Scientist: What is the target, and where is its site?

Colleague: It is a terminase small subunit from Mycobacteriales, possibly just one domain. The site is mostly helical, with nonpolar side chains among charged ones. Every structure and effect here comes from a prediction, and none has experimental confirmation.

Scientist: The target sequence is: MPRGLGTEGQKLWKGIVGEFDLGAEPHKVRILSDACATADVIKRLDDAARKAPLTVKGSMGQEVINPLIAQAQTARGQLAQLLGRLNFAGQDDD

The starting binder, a nanobody numbered sequentially, is: QVQLQESGGGLVQAGGSLRLSCTVSGRTSKVNVDGWFRQAAGKGREFVAAMLVLIDITYHTDSVKGRFTISKDSAKNTMYLQMNSLKPEDTAVYYCAHGPASGPLYYESDYRNWGQGTQVTVSS

The predicted pose of the binder on its target:
Amino acid sequence: MPRGLGTEGQKLWKGIVGEFDLGAEPHKVRILSDACATADVIKRLDDAARKAPLTVKGSMGQEVINPLIAQAQTARGQLAQLLGRLNFAGQDDD
Amino acid sequence: QVQLQESGGGLVQAGGSLRLSCTVSGRTSKVNVDGWFRQAAGKGREFVAAMLVLIDITYHTDSVKGRFTISKDSAKNTMYLQMNSLKPEDTAVYYCAHGPASGPLYYESDYRNWGQGTQVTVSS
């Protein structure tokens, strides 16, 4: 398990390696490591967004959506792409 | 065999709320995703929301963000879709779905098991 993973990253890592054998697939191990780190980033962004105002002041004084919320959505898209690259869907056919 | 059963659909006025439930039984894996899709009359089935079961990460399509919330109660093996501020365009048959947590999560092909659907009708 990669060092430095937080709670969400460790849960994802342990769940996937507990059910799928990646021993001969170093490229999927790297993809999984990135997915776990991305899950941690999402958690940190969500936690920060919950503590911060929903809106902040833009450059012209208007209220705009907090960038932490937008960044959390971008990271969710990245996680979905990484999970797609792991392609465990075929392993459930048996 | 994973089995899914939806409930909670019905008729509601625009601006109203409904909570859909999906009971999931027969899980054989902890690494999975549960989701909600909907199909309006004459249209294909489209993604609404999904939740990774192992970790607390949720996904919503843009048209429902801020109005719909996916959640779960693991003790009851039940997934929920809380639908607020309903609009006539939300009228559809809603399906819950289950699949492996290793696809992009947005497509029907990412899901292996489906409920029979529950009708939600939003009147103006």
């Amino acid at each position: 398990m990669p060092r430095g993973l937080g709670t969400e990253g460790q849960k994802l890592w342990k769940g996937i390696v507990g059910e799928f054998d990646l021993g001969a697939e170093p490229h999927k191990v790297r993809i999984l490591s990135d997915a776990c780190a991305t899950a941690d980033v999402i958690k940190r962004l969500d936690d920060a967004a919950r503590k911060a105002p929903l809106t902040v002041k833009g450059s012209m004084g208007q209220e705009v959506i907090n960038p932490l919320i937008a960044q959390a959505q971008t990271a969710r898209g990245q996680l979905a792409q990484l999970l797609g690259r792991l392609n465990f869907a075929g392993q459930d056919d048996d | 065999q994973v089995q899914l059963q939806e409930s909670g659909g019905g008729l509601v006025q625009a601006g109203g709320s409904l909570r859909l439930s999906c009971t999931v039984s027969g899980r054989t894996s902890k690494v999975n995703v549960d989701g909600w899709f909907r199909q309006a009359a004459g249209k294909g089935r489209e993604f609404v929301a999904a939740m990774l079961v192992l970790i607390d990460i949720t996904y919503h399509t843009d048209s429902v963000k801020g109005r719909f919330t996916i959640s779960k109660d693991s003790a009851k093996n039940t997934m929920y879709l809380q639908m607020n501020s309903l609009k006539p365009e939300d009228t559809a048959v809603y399906y819950c779905a289950h699949g492996p947590a290793s696809g992009p999560l947005y497509y029907e092909s990412d899901y292996r098991n489906w409920g029979q659907g529950t009708q939600v009708t939003v009147s103006s």

How do they meet?

Colleague: The binder's CDR1 lies by target residues G15 to F20. CDR2 spans K11, L12, A39, I42 and the helix carrying R76, while CDR3 reaches the loop at F88 and A89. Each candidate alters the binder and is compared with the reference, the best design so far.

Scientist: Is T58S/Y59K/S102N expected to increase affinity?

Colleague: No; a large decrease is expected, with no reliable pose. In the reference, binder T58 and Y59 hydrogen-bond to target R76, Y59 also covers A80, and S102 meets F88 and A89. Lysine may be unwelcome beside the positive R76, though the replacements cannot be judged separately.

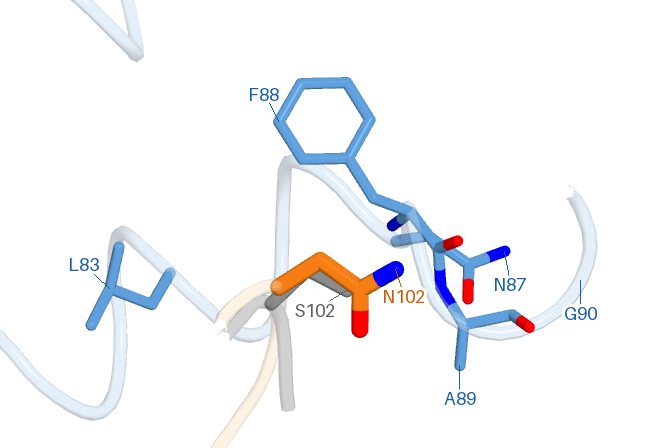
S102N, overlaid on the reference pose near target N87, F88 and A89, with the old side chain gray, the new orange and the target blue. Dashes in these pictures mark polar contacts in a single prediction; the discussion ignores those that don't recur across predictions.

Scientist: Classify the effect of I57T/P104V: enhancing, neutral or detrimental?

Colleague: Strongly detrimental in the prediction, which cannot place the binder confidently. Binder I57 sits against target A39, I42 and L79, a greasy patch that probably suits a smaller, polar threonine poorly. P104 only grazes the target, but may stiffen CDR3.

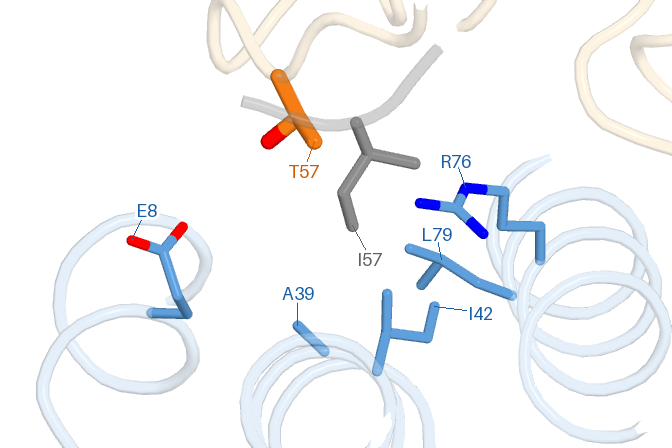
I57T with target A39, I42 and L79.

Scientist: Is A101G/G103D/R112L a gain or a loss for binding?

Colleague: Seemingly a large loss, with the modelled pose uncertain. In CDR3, leucine cannot keep R112's salt bridge to target D93. Glycine trims a side chain that brushes target L83, and aspartate brings charge near that same nonpolar residue.

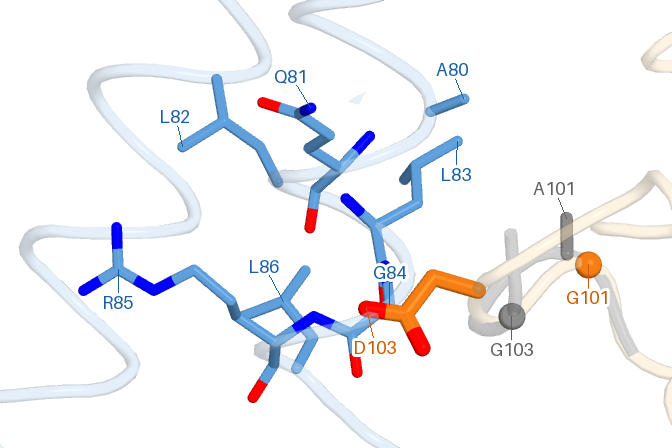
G103D and A101G, overlaid on the reference pose near target A80, L83 and G84.

Scientist: Should L52Y/L54Y raise affinity?

Colleague: No; a steep drop is expected, and no convincing pose emerges. In CDR2, L52 rests on target L79 and L83, and L54 on K11 and L12. Rigid, bulky rings may not fit where the leucines do.

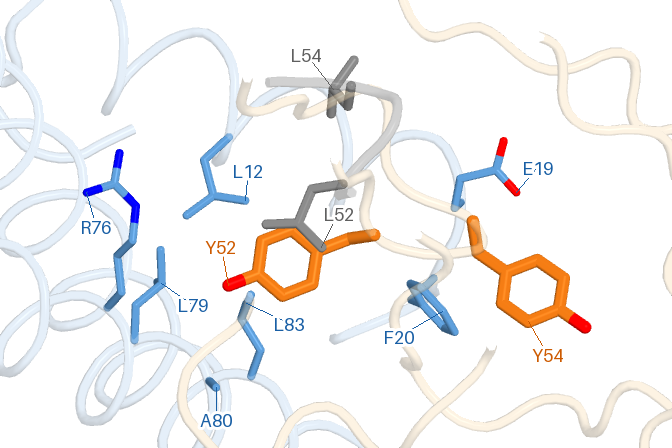
L52Y and L54Y with target L12, L79 and L83.

Scientist: How would you classify A101V/G103H?

Colleague: Enhancing, by prediction, so this becomes the reference. Both CDR3 positions previously just skim the target. Now binder V101 presses against target L83, and H103 against A80 and Q81. The added bulk plausibly fills spare room along the helix.

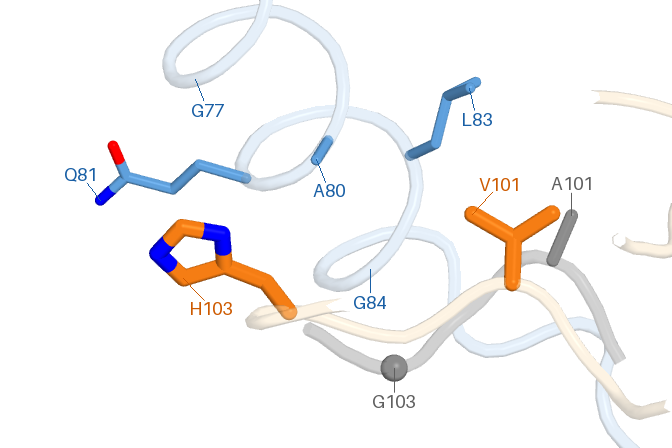
G103H and A101V near target A80, Q81 and L83, with the old binder overlaid on the new pose.

Scientist: Is I55L/P100I a gain or a loss?

Colleague: Seemingly a gain in modelled binding, and both carry forward. Binder L55 keeps isoleucine's contacts with target K11 and L12 and also reaches E8; even charged residues offer carbon chains to lean on. Binder position 100 moves from target A89 to F20, a natural nonpolar partner for isoleucine. Neighbors shift too, with binder V31 leaving F20 and F88.

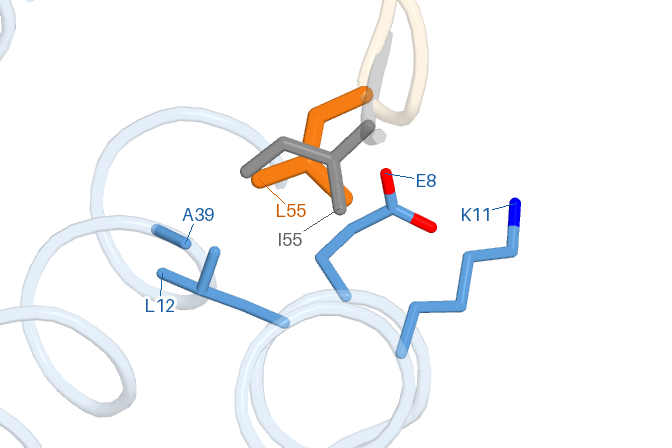
I55L with target E8, K11 and L12.

Scientist: Is K30N/N113Y expected to improve affinity?

Colleague: No; a large decrease is expected. Binder position 30 keeps its backbone hydrogen bond to target E19, and position 113 has no lasting contact either way. Binder V101 loses target I16, and removing a positive charge near E19 might matter, but the contacts hardly explain so large a fall.

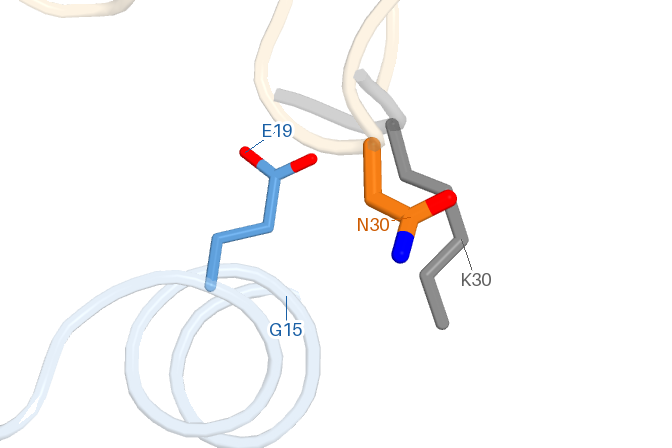
K30N with target G15 and E19.

Scientist: Is V31T/Y59L/V101L enhancing, neutral or detrimental?

Colleague: Strongly detrimental, as computed. Binder T31 adds contact with target I16 and a hydrogen bond to E19, and L101 touches I16 and L83 as valine does. But binder L59 keeps only A80, giving up tyrosine's packing on R76 and its bond to that backbone. That loss may outweigh the additions.

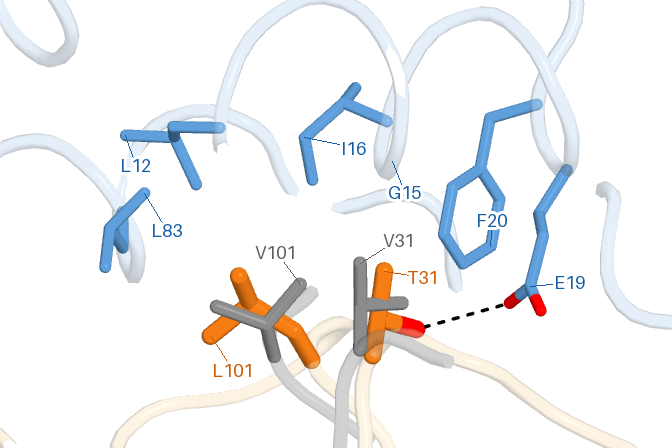
V31T and V101L with target I16, E19 and L83.

Scientist: Does L54I/L55M come out as a gain or a loss?

Colleague: Seemingly a loss in predicted binding. Binder position 54 still meets target K11, but M55 retains only L12, letting go of E8 and K11. Branched leucine may cover this surface better than slender methionine.

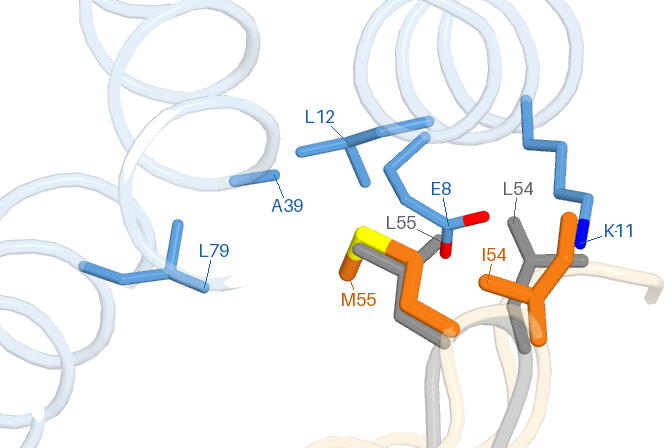
L55M and L54I with target E8, K11 and L12.

Scientist: Should L55R/I100V increase affinity?

Colleague: No; a sharp decrease is expected, without a dependable pose. Arginine could in principle pair with target E8, but it also puts charge beside K11 and the nonpolar L12. Valine shortens the binder side chain that reaches target F20.

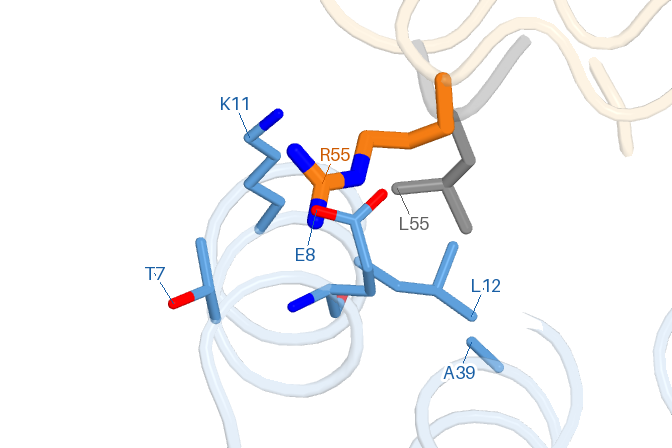
L55R, overlaid on the reference pose near target E8, K11 and L12.

Scientist: How do you classify Y59K/L105N?

Colleague: Highly detrimental in the model, which settles on no clear pose. Lysine again displaces the binder's ring from target R76 and A80, while asparagine replaces a leucine that grazes A80. Both make the surface facing this helix more polar, which probably suits it poorly.

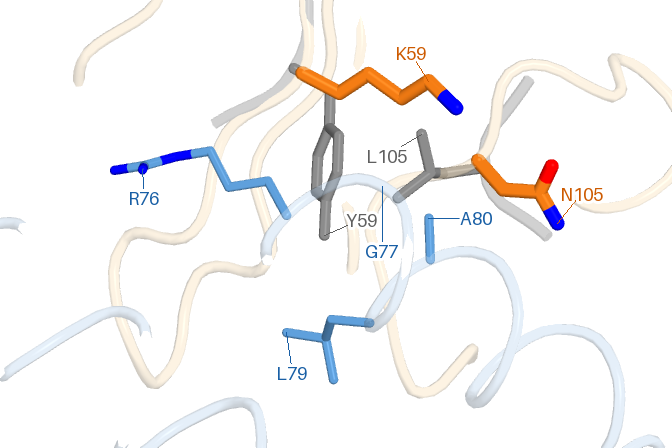
Y59K and L105N, overlaid on the reference pose near target R76 and A80.

Scientist: Is S29A/Y106H a gain or a loss?

Colleague: Seemingly a loss of computed affinity. Alanine lacks the hydroxyl that bonds binder S29 to target E19, and H106 loses tyrosine's steady contact with target A80. Binder V101 and P104 also slip from I16 and G84, suggesting a looser CDR3.

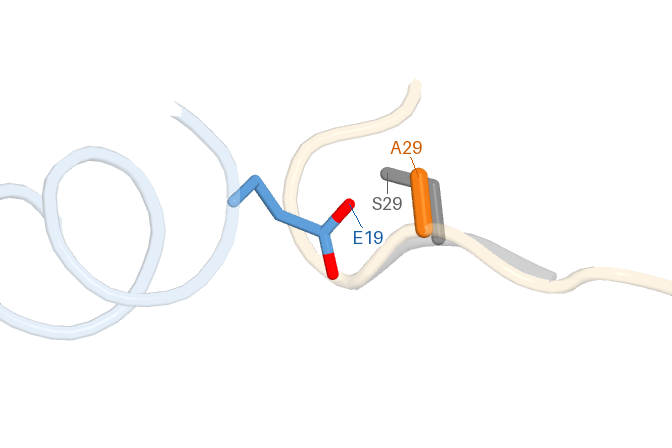
S29A with target E19.

Scientist: Is V31R/L52W/L54Q expected to strengthen binding?

Colleague: No; a large decrease is expected, and the placement is unreliable. Binder V31 lies against target G15, where arginine may be too long. Tryptophan adds much bulk near target L79 and L83, which L52 now barely reaches, and glutamine makes the partner of target K11 polar.

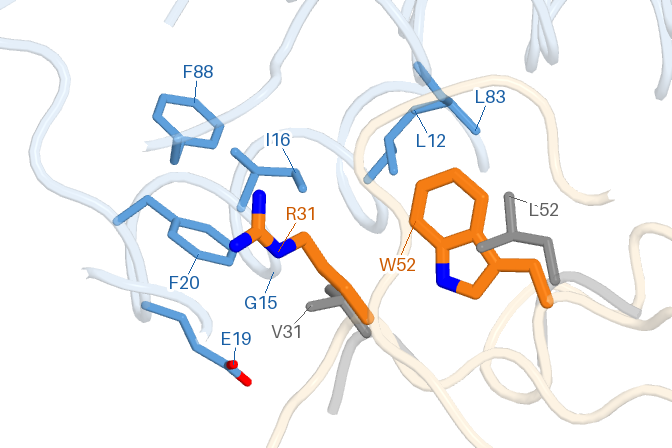
V31R and L52W, overlaid on the reference pose near target G15, E19 and L83.

Scientist: How would you classify Y59W/S102G/H103G?

Colleague: Enhancing, by prediction, and it becomes the reference. Binder W59 keeps tyrosine's packing on target R76 and A80 and the bond to R76's backbone, while its larger ring reaches L79. Binder G102 bonds backbone to backbone with target N87 and F88, which serine only brushes; glycine's flexibility may allow the closer approach. H103 is by now only a glancing contact, so returning to glycine gives up little. The credit cannot be divided.

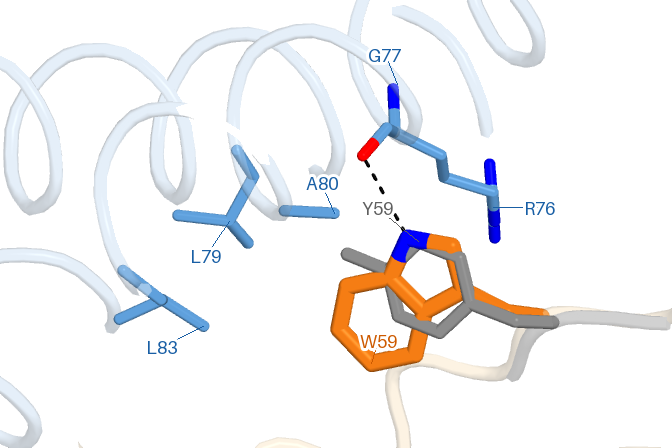
Y59W with target R76, L79 and A80.

Scientist: Is L52M/L54Y/W59L a gain or a loss?

Colleague: Seemingly a large loss in the model. Binder M52 gains target L79 and L83, and Y54 adds L12 to K11. Yet L59 abandons R76 and L79 and scarcely reaches A80, while binder K30 and L105 lose E19 and A80. New contacts apparently do not make up for the missing ring.

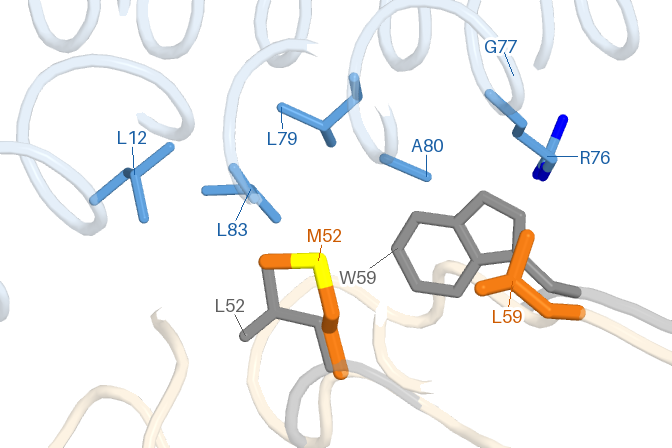
W59L and L52M with target R76, L79, A80 and L83.

Scientist: Should V31N/W59E/R112I raise affinity?

Colleague: No; a large decrease is expected, with no trustworthy pose. Glutamate might attract target R76 but cannot cover L79 and A80 as tryptophan does. Asparagine puts a polar group against target G15 and I16. Binder R112 no longer has a stable contact to lose.

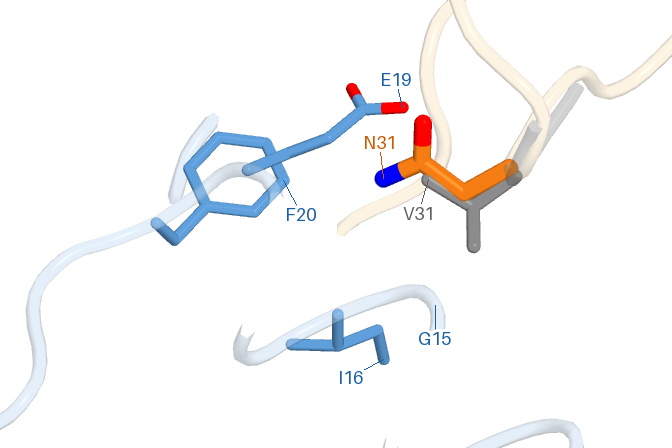
V31N, overlaid on the reference pose near target G15, I16 and E19.

Scientist: Is K30I/L55I/G103A enhancing, neutral or detrimental?

Colleague: Detrimental, as predicted. Binder I30 keeps the backbone bond to target E19 and adds G15, I55 meets E8, K11 and L12 as leucine does, and A103 skims L83 and G84 like glycine. The contacts do not explain the decline.

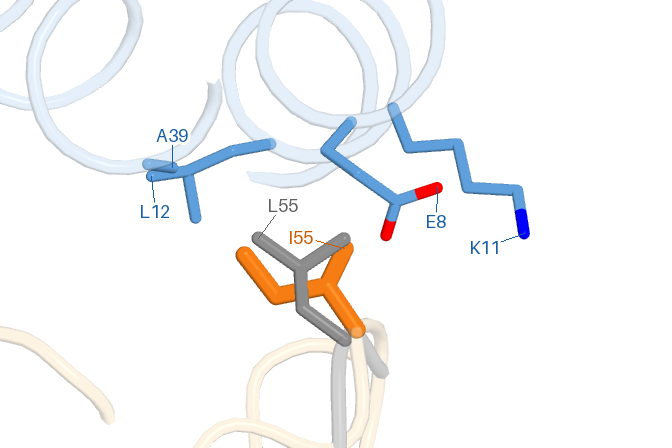
L55I with target E8, K11 and L12.

Scientist: Which design is best overall?

Colleague: The one carrying I55L/Y59W/P100I/A101V/S102G, with position 103 back at glycine. It is predicted to bind far better than the start, with a confidently modelled interface.

Its sequence is: QVQLQESGGGLVQAGGSLRLSCTVSGRTSKVNVDGWFRQAAGKGREFVAAMLVLLDITWHTDSVKGRFTISKDSAKNTMYLQMNSLKPEDTAVYYCAHGIVGGPLYYESDYRNWGQGTQVTVSS

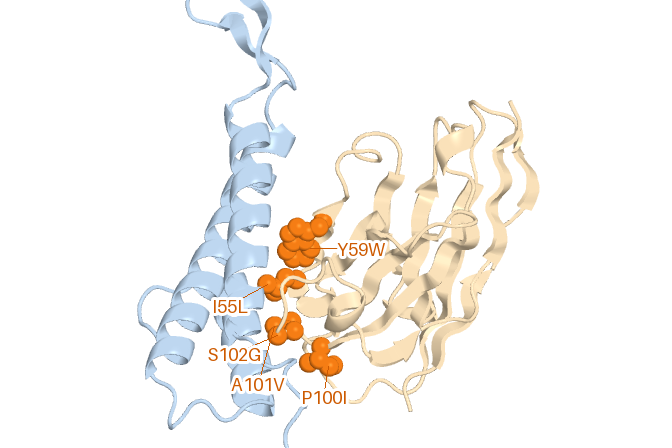
The whole final complex, with the target pale blue, the binder pale orange and side chains that differ from the start as orange spheres.

Scientist: What does this target want from a binder?

Colleague: Every candidate combines replacements, so the lessons are inferences. The predictions favor a large aromatic at binder position 59, covering target R76, L79 and A80 and hydrogen-bonding to R76's backbone. They favor branched nonpolar binder residues nearby: L54 and L55 around target K11, I57 on A39, I42 and L79, V31 and V101 on I16, and I100 on F20. Binder P104, L105 and Y106 line target G84 and A80.

Hydrogen bonds complete the interface: binder S29 and the K30 backbone with target E19, the T58 backbone with R76, and flexible G102 with N87 and F88.

The predictions disfavor losing the ring at binder position 59, adding rings at 52 or 54, and putting polar or charged side chains at 31, 55 or 57.